Interviewer: The target is NACHT, LRR and PYD domains-containing protein 1b allele 4-like, from Polypterus senegalus, possibly a single domain: MPHCSLSDCGLTSGCSSSLSSVLSSPHSQLTELILSINKLGDSGARQLHEGLRTPNCKLKTLWLQFNEVSESEKKNLRSLQEELNRTGRQVIISTEED

The starting antibody Fv, numbered sequentially along each chain, is: VH: QVQLQQSGAELVKPGASVKLSCTPSGFKGNSFLLQWVKQRPEQGLEWIGRIIQRYGKIKYDPKFQGKATITADTSSNTAYLQLSSLTSEDTAVYYCASITFLSPPQFYLQYWGQGTTVTVSS VL: DIEMTQSPSSLGVSVGEKVTMSCKSSQNLLDEYINLNRLAWYQQKPGQSPKLLIYWGSKRDSGVPDRFTGTGSGTDFTLTISSVKAEDLAVYYCQQDLRGTYTFGAGTKLELK

Predicted structure:
């Protein structure tokens, strides 16, 4: 299933470890994940960061707006996006709220 | 299927206030960003502001600061637009509209209410 | 402030004609983080609420007929109707949503000759 939306589901950082494991799986078909309007926080963002780094990850788009992520962690995610794109992955990580 | 039900027409006097409502239905959870748009007779659309109903986060166009107050009641899943110190310039149709977060496109006004006509007459 | 300028303000057309209308932004609407233009088109028929037609400059919303095409990028955008039907008579608005604000153009009214 290439698209998954869990927007506005009350998700916390505990769910991020499971999502990160899905991103790391060589069997995942997921190319788009929408997590907007949840409560993942910086801890959740860091866990997704790690899943995105794995070579098996096929995700092209991650939507994280309105997740209680600090500006510092948003900057880290922008840096990750740039790094992955330099390796040819063509990934979008959207965190902008305004 | 998603619908945005707006309150009925208002006939009000200059200087009064009015409070309009918008109630989404036909979706699960509070996944909408609700927005308010003004359209004066024979004129275009003006964005007033938006609220994320679940978190009460609000943003206004600067032109409507002090004129408009956007609120929401999460228990009834209803957003409100209050307009204060009404003048003839406030005579317009007011739409609520919403953005889906279920898939792209995000942040586009995919669903619109039927509009509420406010007439300010002296 | 991002200003949106639509032209022409009105067009007279016959059923079956191809029409184009222009929308220009005072700023580049390409969102460099997602590499998509933050531009939408809406249709508003007389007495009705606006309806989303096109998003990200060129993508049709679900159920929008193929005769509607959005093109352009950056500051210059075009909505094309390849063969106008009577039901397409409406005002068409472009809208930007870059950086969390929304600005509509003044609209292009499509009328029968």
């Amino acid at each position: 299933m290439p698209h998954c939306s869990l927007s506005d589901c009350g998700l916390t950082s505990g769910c991020s470890s499971s999502l990160s494991s899905v991103l790391s799986s060589p069997h995942s078909q997921l190319t788009e994940l929408i997590l907007s309007i949840n409560k993942l926080g910086d801890s959740g963002a860091r866990q997704l960061h790690e899943g995105l780094r794995t070579p098996n990850c096929k995700l092209k788009t991650l939507w994280l707006q309105f997740n209680e992520v600090s500006e510092s962690e948003k900057k880290n995610l922008r840096s990750l996006q740039e790094e992955l794109n330099r390796t040819g992955r063509q990934v979008i990580i959207s965190t902008e709220e305004d | 299927q998603v619908q945005l039900q707006q309150s009925g027409a208002e006939l009000v006097k200059p200087g009064a206030s009015v409070k309009l409502s918008c109630t989404p239905s036909g979706f699960k959870g509070n996944s909408f960003l609700l927005q308010w748009v003004k359209q004066r007779p024979e004129q275009g659309l003006e964005w007033i502001g938006r609220i994320i109903q679940r978190y009460g986060k609000i943003k206004y166009d600067p032109k409507f600061q002090g004129k408009a107050t956007i609120t929401a009641d999460t228990s009834s899943n209803t957003a409100y637009l209050q307009l204060s110190s009404l003048t003839s310039e406030d005579t317009a149709v007011y739409y609520c509209a919403s953005i889906t977060f279920l898939s792209p496109p995000q942040f586009y006004l995919q669903y619109w209410g039927q509009g509420t006509t406010v007439t300010v007459s002296s | 402030d991002i200003e949106m300028t639509q032209s022409p303000s009105s067009l007279g057309v016959s059923v079956g004609e191809k029409v184009t209308m222009s929308c220009k932004s005072s700023q580049n609407l390409l969102d460099e983080y997602i590499n998509l233009n933050r531009l939408a088109w809406y249709q508003q028929k007389p007495g009705q609420s606006p309806k989303l037609l096109i998003y990200w400059g060129s993508k049709r919303d679900s159920g929008v007929p193929d005769r509607f095409t959005g093109t352009g990028s950056g500051t210059d955008f075009t909505l094309t109707i390849s063969s106008v039907k009577a039901e397409d008579l409406a005002v068409y608005y472009c809208q930007q949503d870059l950086r969390g604000t929304y600005t509509f153009g003044a609209g292009t009214k499509l009328e029968l000759k």

How does it sit?

Designer: The complexes are modeled, so every contact and binding outcome is a prediction. Heavy-chain R54 and R50 form salt bridges with target D8 and D98, respectively. Heavy-chain I52, Y55, F101 and F107 gather around hydrophobic target I37 and F66, while heavy-chain Q106 and light-chain W56 meet target W63. Light-chain Y33 lies against a target helix at R78 and Q81, and light-chain I34 against target I92. This is our first reference.

Interviewer: What does heavy-chain Y55Q/P104K with light-chain R99K do to binding?

Designer: Predicted binding holds steady, so the reference stays. Heavy-chain Q55 trades packing against target I37 and K39 for hydrogen bonds to the backbone of target N38 and F66, perhaps an even exchange. Heavy-chain K104 loses proline's contact with target E32, and light-chain 99 still grazes target D98.

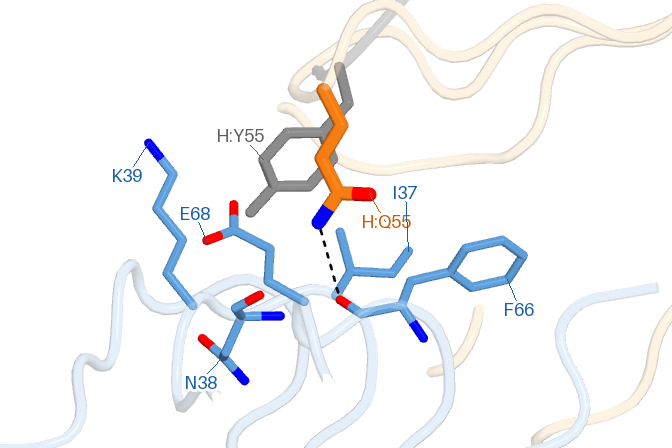
Heavy-chain Y55Q, old side chain gray and new orange, with target I37, N38, K39 and F66 in blue. Here and below, any dashes link polar atoms that lie close in one sampled model; only those that persist from model to model count as bonds in the text.

Interviewer: What is your best estimate for heavy-chain R54K/P104G?

Designer: Binding is preserved, by this estimate. Lysine keeps the salt bridge to target D8 without arginine's packing or hydrogen bond, suggesting charge matters most. Glycine gives up target E32.

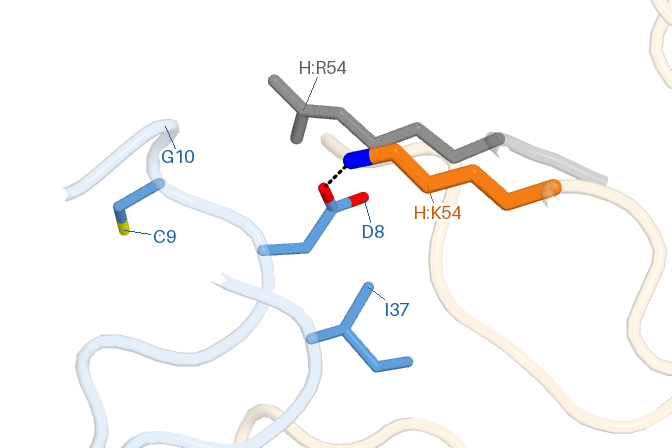
Heavy-chain R54K near target D8 and G10.

Interviewer: Is heavy-chain I52V/P104V with light-chain Y33L a downgrade?

Designer: Yes, a predicted downgrade. The swaps shorten a side chain touching target I37 and F66, replace the proline at target E32, and remove the ring against target R78. Lost packing is plausible, but the mutant cannot be placed reliably, so its contacts are unknown.

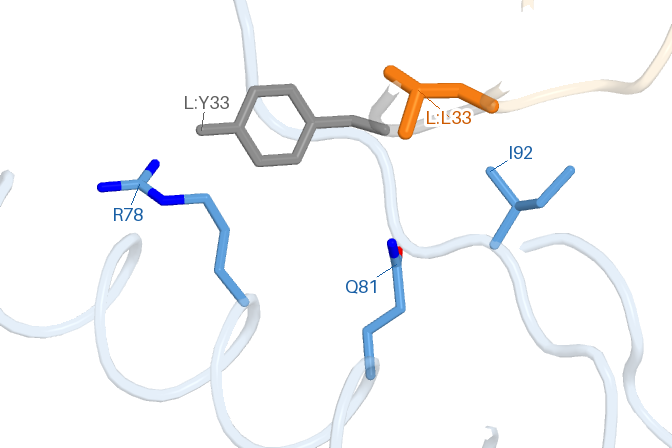
Light-chain Y33L near target R78 and Q81.

Interviewer: What does heavy-chain L33Y/F101L/S103K do?

Designer: Nothing notable to predicted binding. Heavy-chain L101 keeps target I37, exchanges S36 for F66, and moves its backbone hydrogen bond from target S5 to S7, so a ring seems optional. The other two positions only skim the target, before and after.

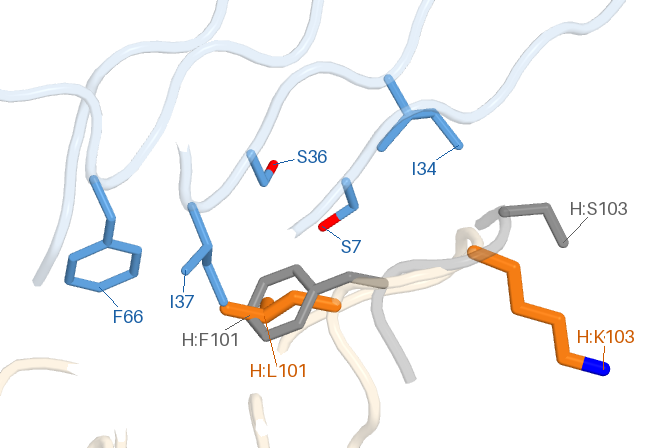
Heavy-chain F101L/S103K near target S7, I34, I37 and F66.

Interviewer: Would heavy-chain R54D/L102A strengthen, weaken or preserve binding?

Designer: Weaken it, by this prediction, with no dependable pose. Aspartate puts a negative charge where arginine pairs with target D8, so repulsion is plausible. Heavy-chain L102 bonds to target S5 through its backbone, making alanine's effect harder to read.

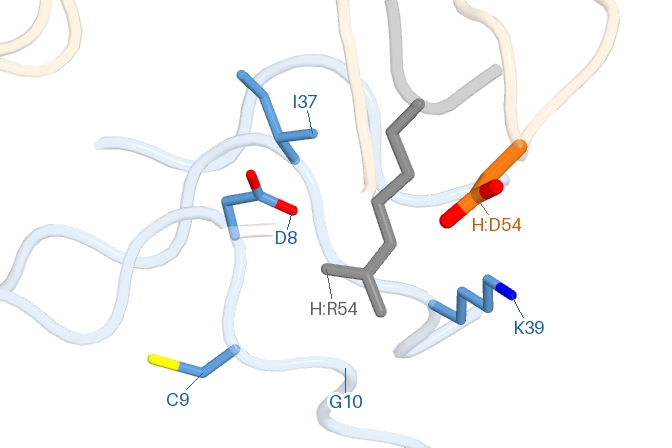
Heavy-chain R54D near target D8 and K39.

Interviewer: Is heavy-chain Y55E with light-chain Y33K/I34W a step down?

Designer: Yes, in the model, and its placement is uncertain. Charged residues replace tyrosines lying against target I37, K39 and R78. The lysine might repel that arginine, and tryptophan may be too bulky beside target I92.

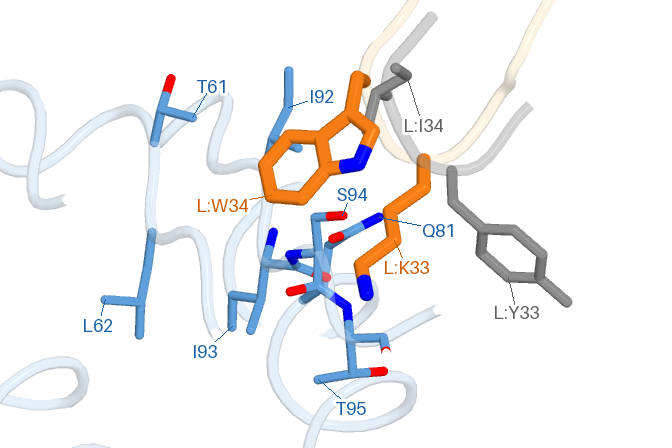
Light-chain Y33K/I34W, overlaid on the reference pose, near target Q81, I92 and S94.

Interviewer: How does heavy-chain R54L/F107V with light-chain I34K affect binding?

Designer: It weakens predicted binding. The mutant removes the charge facing target D8, shrinks the side chain at target Q65 and F66, and brings a charge toward hydrophobic target I92. Without a settled pose, any could be responsible.

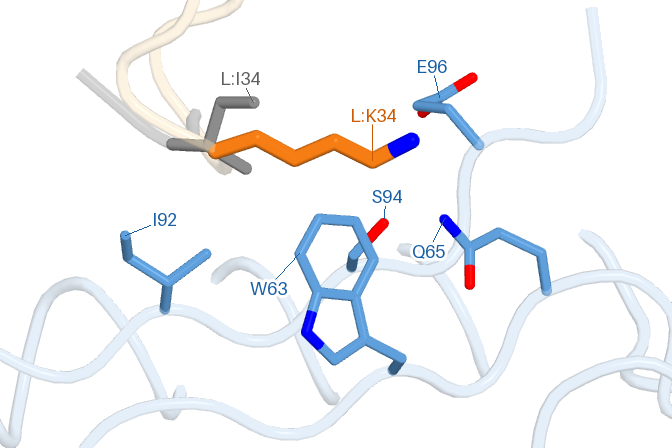
Light-chain I34K near target W63, I92 and S94.

Interviewer: Your estimate for heavy-chain F107N with light-chain Y33D?

Designer: Weaker binding, as computed. Small polar residues replace the rings meeting target Q65, F66 and R78. Aspartate could in principle pair with that arginine, but no trustworthy arrangement emerges.

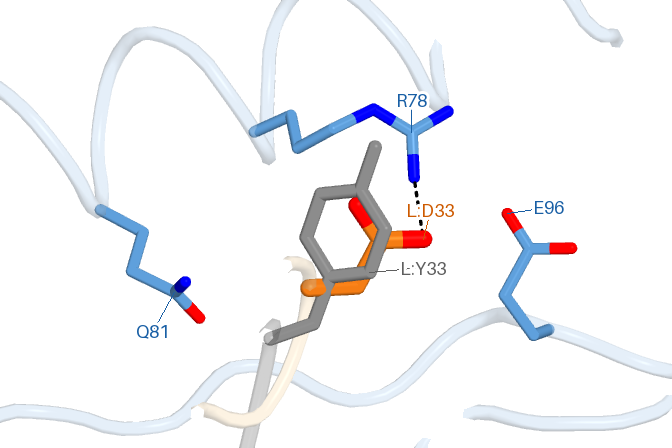
Light-chain Y33D near target R78 and Q81.

Interviewer: Should heavy-chain S103K with light-chain I34V/G100D count as a downgrade?

Designer: Yes, a predicted one, with the pose unresolved. The lysine is tolerated in an earlier mutant, which casts suspicion on the light chain: valine offers target I92 less surface, and aspartate may repel target D98, which the glycine brushes.

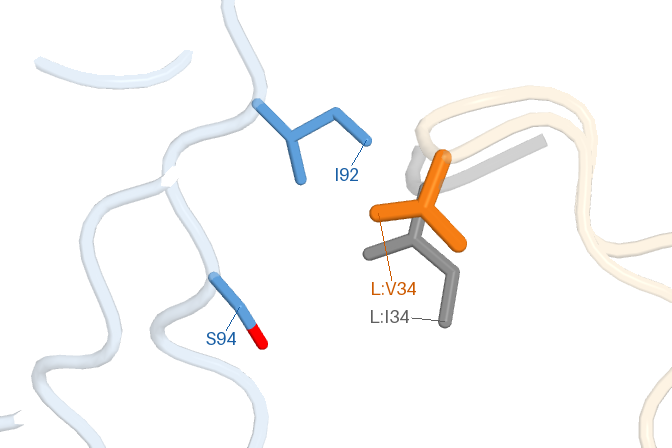
Light-chain I34V, overlaid on the reference pose, near target I92 and S94.

Interviewer: What does heavy-chain G29D/F107Y with light-chain I34F do?

Designer: It weakens modeled binding and leaves the new contacts unclear. Aspartate adds a like charge near target D8, tyrosine adds a hydroxyl near target Q65 and F66, and phenylalanine may crowd target I92.

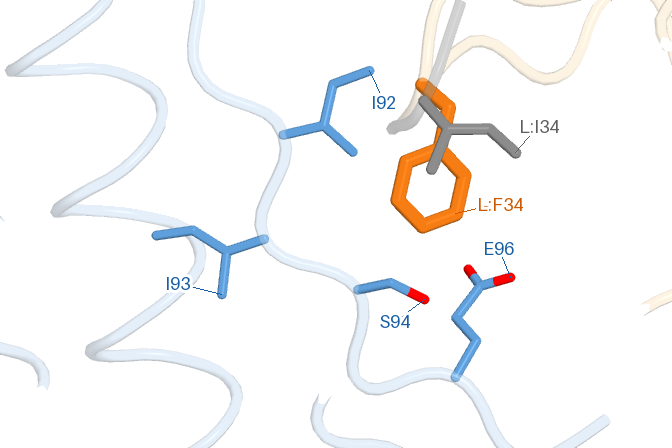
Light-chain I34F near target I92 and S94.

Interviewer: Which way do you expect heavy-chain S31H/F101V/S103M to go?

Designer: Toward weaker predicted binding, without a convincing pose. Larger residues replace serines near target D8 and I34, while valine may be too short to cover target S36 and I37 as phenylalanine does.

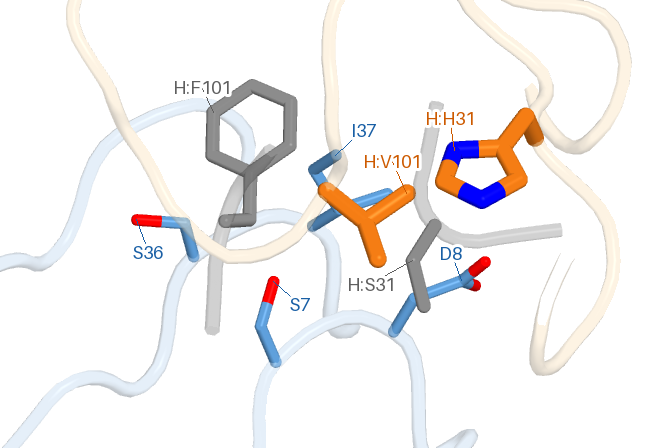
Heavy-chain S31H/F101V near target S7, D8, S36 and I37.

Interviewer: Is heavy-chain R54D/K59R/Q106W worse than the reference?

Designer: Yes, it is predicted to be. The charge facing target D8 is again reversed, a likely cost. With the placement in doubt, I cannot judge the arginine near target D98 or the tryptophan near target W63.

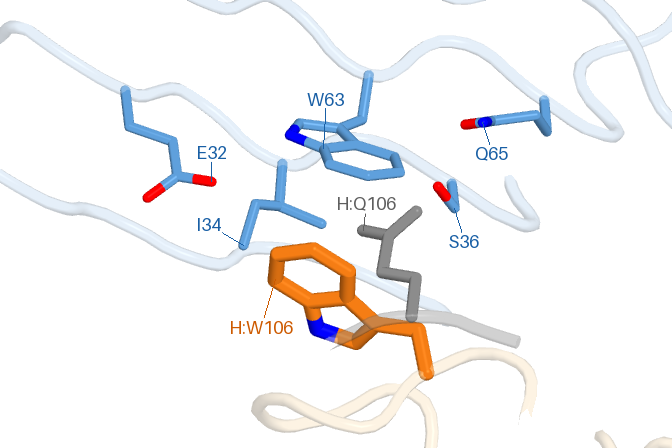
Heavy-chain Q106W near target I34, W63 and Q65.

Interviewer: What happens with heavy-chain R50I/F101I and light-chain R99N?

Designer: Predicted binding weakens, and no clear pose forms. Both arginines near target D98 disappear, including its salt-bridge partner. Isoleucine, which branches close to the backbone, may also fit target S36 and I37 poorly.

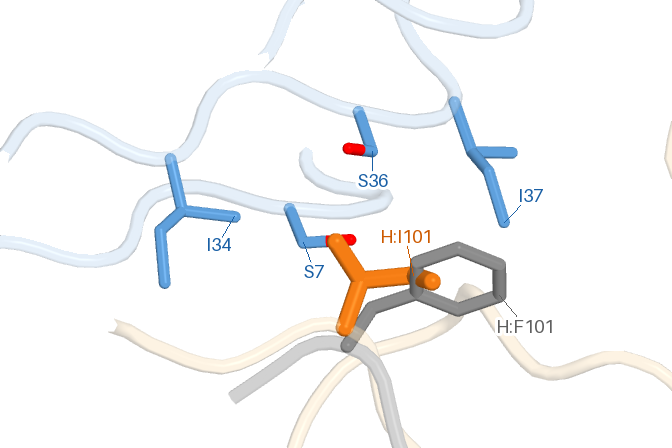
Heavy-chain F101I, overlaid on the reference pose, near target S36 and I37.

Interviewer: Your best estimate for light-chain N35R/K59N?

Designer: It strengthens binding, by this estimate, and becomes the reference. Neither original residue holds a steady contact. The longer arginine just reaches target Q81, N85 and I92, while the new asparagine remains unengaged. Such faint contacts do not really explain the gain.

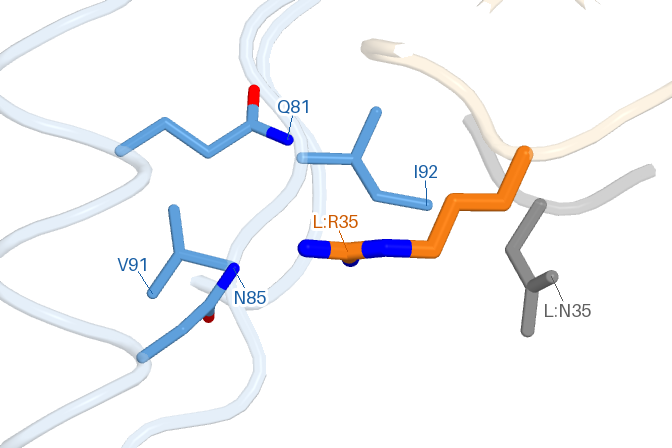
Light-chain N35R near target Q81, N85 and I92.

Interviewer: Is adding heavy-chain F107L with light-chain I34L/L36R a downgrade?

Designer: No, a predicted upgrade, and it carries forward. Heavy-chain L107 keeps target Q65 but releases W63, which phenylalanine touches in the reference. Light-chain 34 moves from target I92 and S94 onto W63, whose ring suits leucine; light-chain 36 stays unengaged. Elsewhere, heavy-chain K57 gains a salt bridge to target E96, and light-chain Y33 adds packing with target Q81 and a hydrogen bond to E82. The benefit may lie in this combined rearrangement.

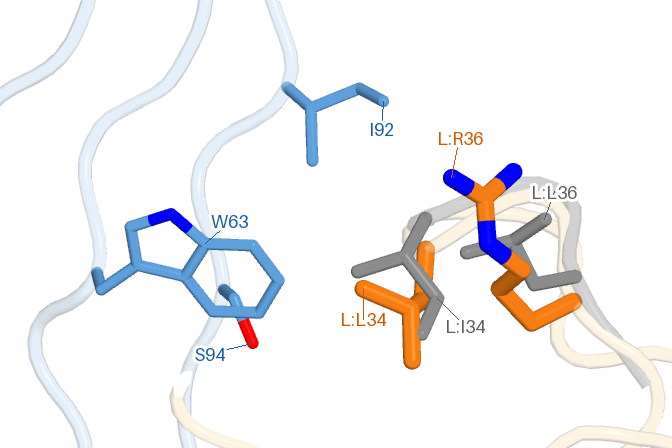
Light-chain I34L/L36R near target W63, I92 and S94.

Interviewer: What does heavy-chain N30R/S31A/L102H do to binding?

Designer: It strengthens predicted binding and becomes the reference. Alanine gives up serine's hydrogen bond to target D8 and nestles against target S7 and D8, perhaps allowing a closer fit. Heavy-chain L33 gains target I37 and heavy-chain R54 bonds to target D8's backbone, though the bridge to target E96 goes. Heavy-chain 30 and 102 have no lasting contact before or after, and no single swap can be credited.

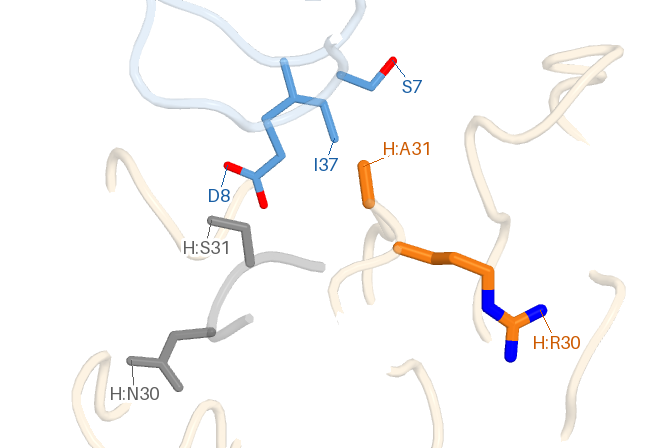
Heavy-chain N30R/S31A near target S7, D8 and I37, with the old binder overlaid on the new pose.

Interviewer: How would you rate heavy-chain Y55K/F101Y with light-chain Y102R?

Designer: Binding weakens, by this prediction. The pose shifts: heavy-chain K55 leaves target K39 for F66 and a salt bridge with E97, but approaches positively charged target K74. Heavy-chain Y101 adds target Q65 and E97, and light-chain R102 pairs with target D98. Meanwhile, heavy-chain A31 loses target S7, and heavy-chain L33 loses target I37 and F66. The new contacts apparently fail to compensate.

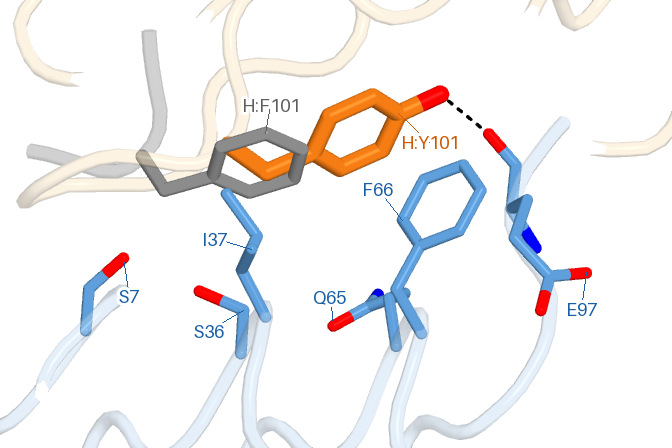
Heavy-chain F101Y near target S36, I37, Q65, F66 and E97.

Interviewer: Is heavy-chain F101Y/S103T a downgrade?

Designer: Yes, a large predicted one. Tyrosine keeps target I37 but exchanges S36 and F66 for D8, and threonine loses serine's hydrogen bond to target E32. The binder shifts, and although light-chain R35 bonds to target V91's backbone, heavy-chain A31 and L33 lose the same contacts as before. The tyrosine hydroxyl may suit this hydrophobic patch poorly, but neither mutant isolates it.

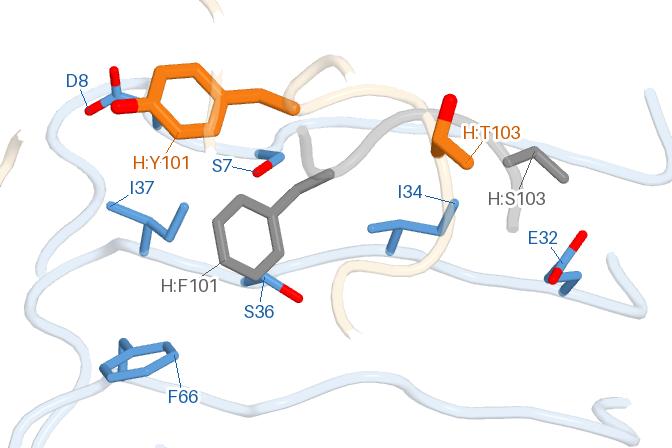
Heavy-chain F101Y/S103T near target D8, E32, I37 and F66.

Interviewer: Which design comes out best?

Designer: The one carrying heavy-chain N30R/S31A/L102H/F107L and light-chain I34L/N35R/L36R/K59N. It is predicted to bind far better than the start, with a confidently modeled interface.

Its sequence is: VH: QVQLQQSGAELVKPGASVKLSCTPSGFKGRAFLLQWVKQRPEQGLEWIGRIIQRYGKIKYDPKFQGKATITADTSSNTAYLQLSSLTSEDTAVYYCASITFHSPPQLYLQYWGQGTTVTVSS VL: DIEMTQSPSSLGVSVGEKVTMSCKSSQNLLDEYLRRNRLAWYQQKPGQSPKLLIYWGSNRDSGVPDRFTGTGSGTDFTLTISSVKAEDLAVYYCQQDLRGTYTFGAGTKLELK

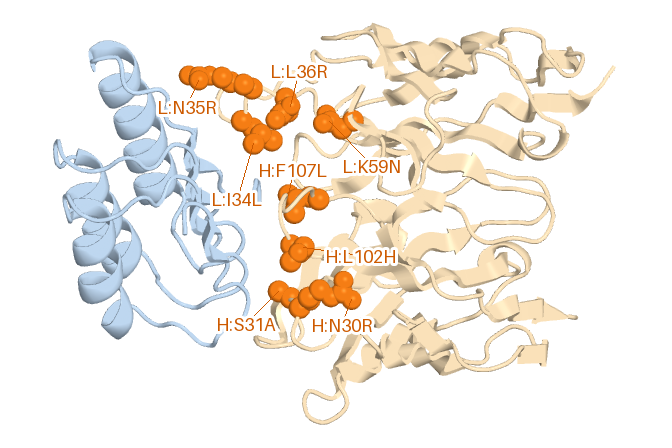
The final complex, target pale blue and binder pale orange, with changed side chains as orange spheres.

Interviewer: What does this target want from a binder?

Designer: The predictions favor hydrophobic cover for target I37 and F66 from heavy-chain L33, I52 and F101, with leucine tolerated at 101 in an early mutant. They favor positive partners for the acids: heavy-chain R54, or lysine, for target D8, and heavy-chain R50 and K57 for target D98. Small heavy-chain A31 fits against target S7 and D8, and heavy-chain S103 bonds to target E32. Target W63 takes nonpolar contact from heavy-chain P105 and light-chain L34 and W56, while light-chain Y33 offers the helix a ring and hydrogen bonds.

Because the swaps come in groups, the cautions are inferences too. The predictions argue against removing those positive charges, replacing light-chain Y33, or putting tyrosine, valine or isoleucine at heavy-chain 101. At heavy-chain 107 and light-chain 34, leucine is the only replacement tried that appears in an improved mutant. Extra salt bridges seem a poor trade when they come with a shift that disturbs the hydrophobic packing.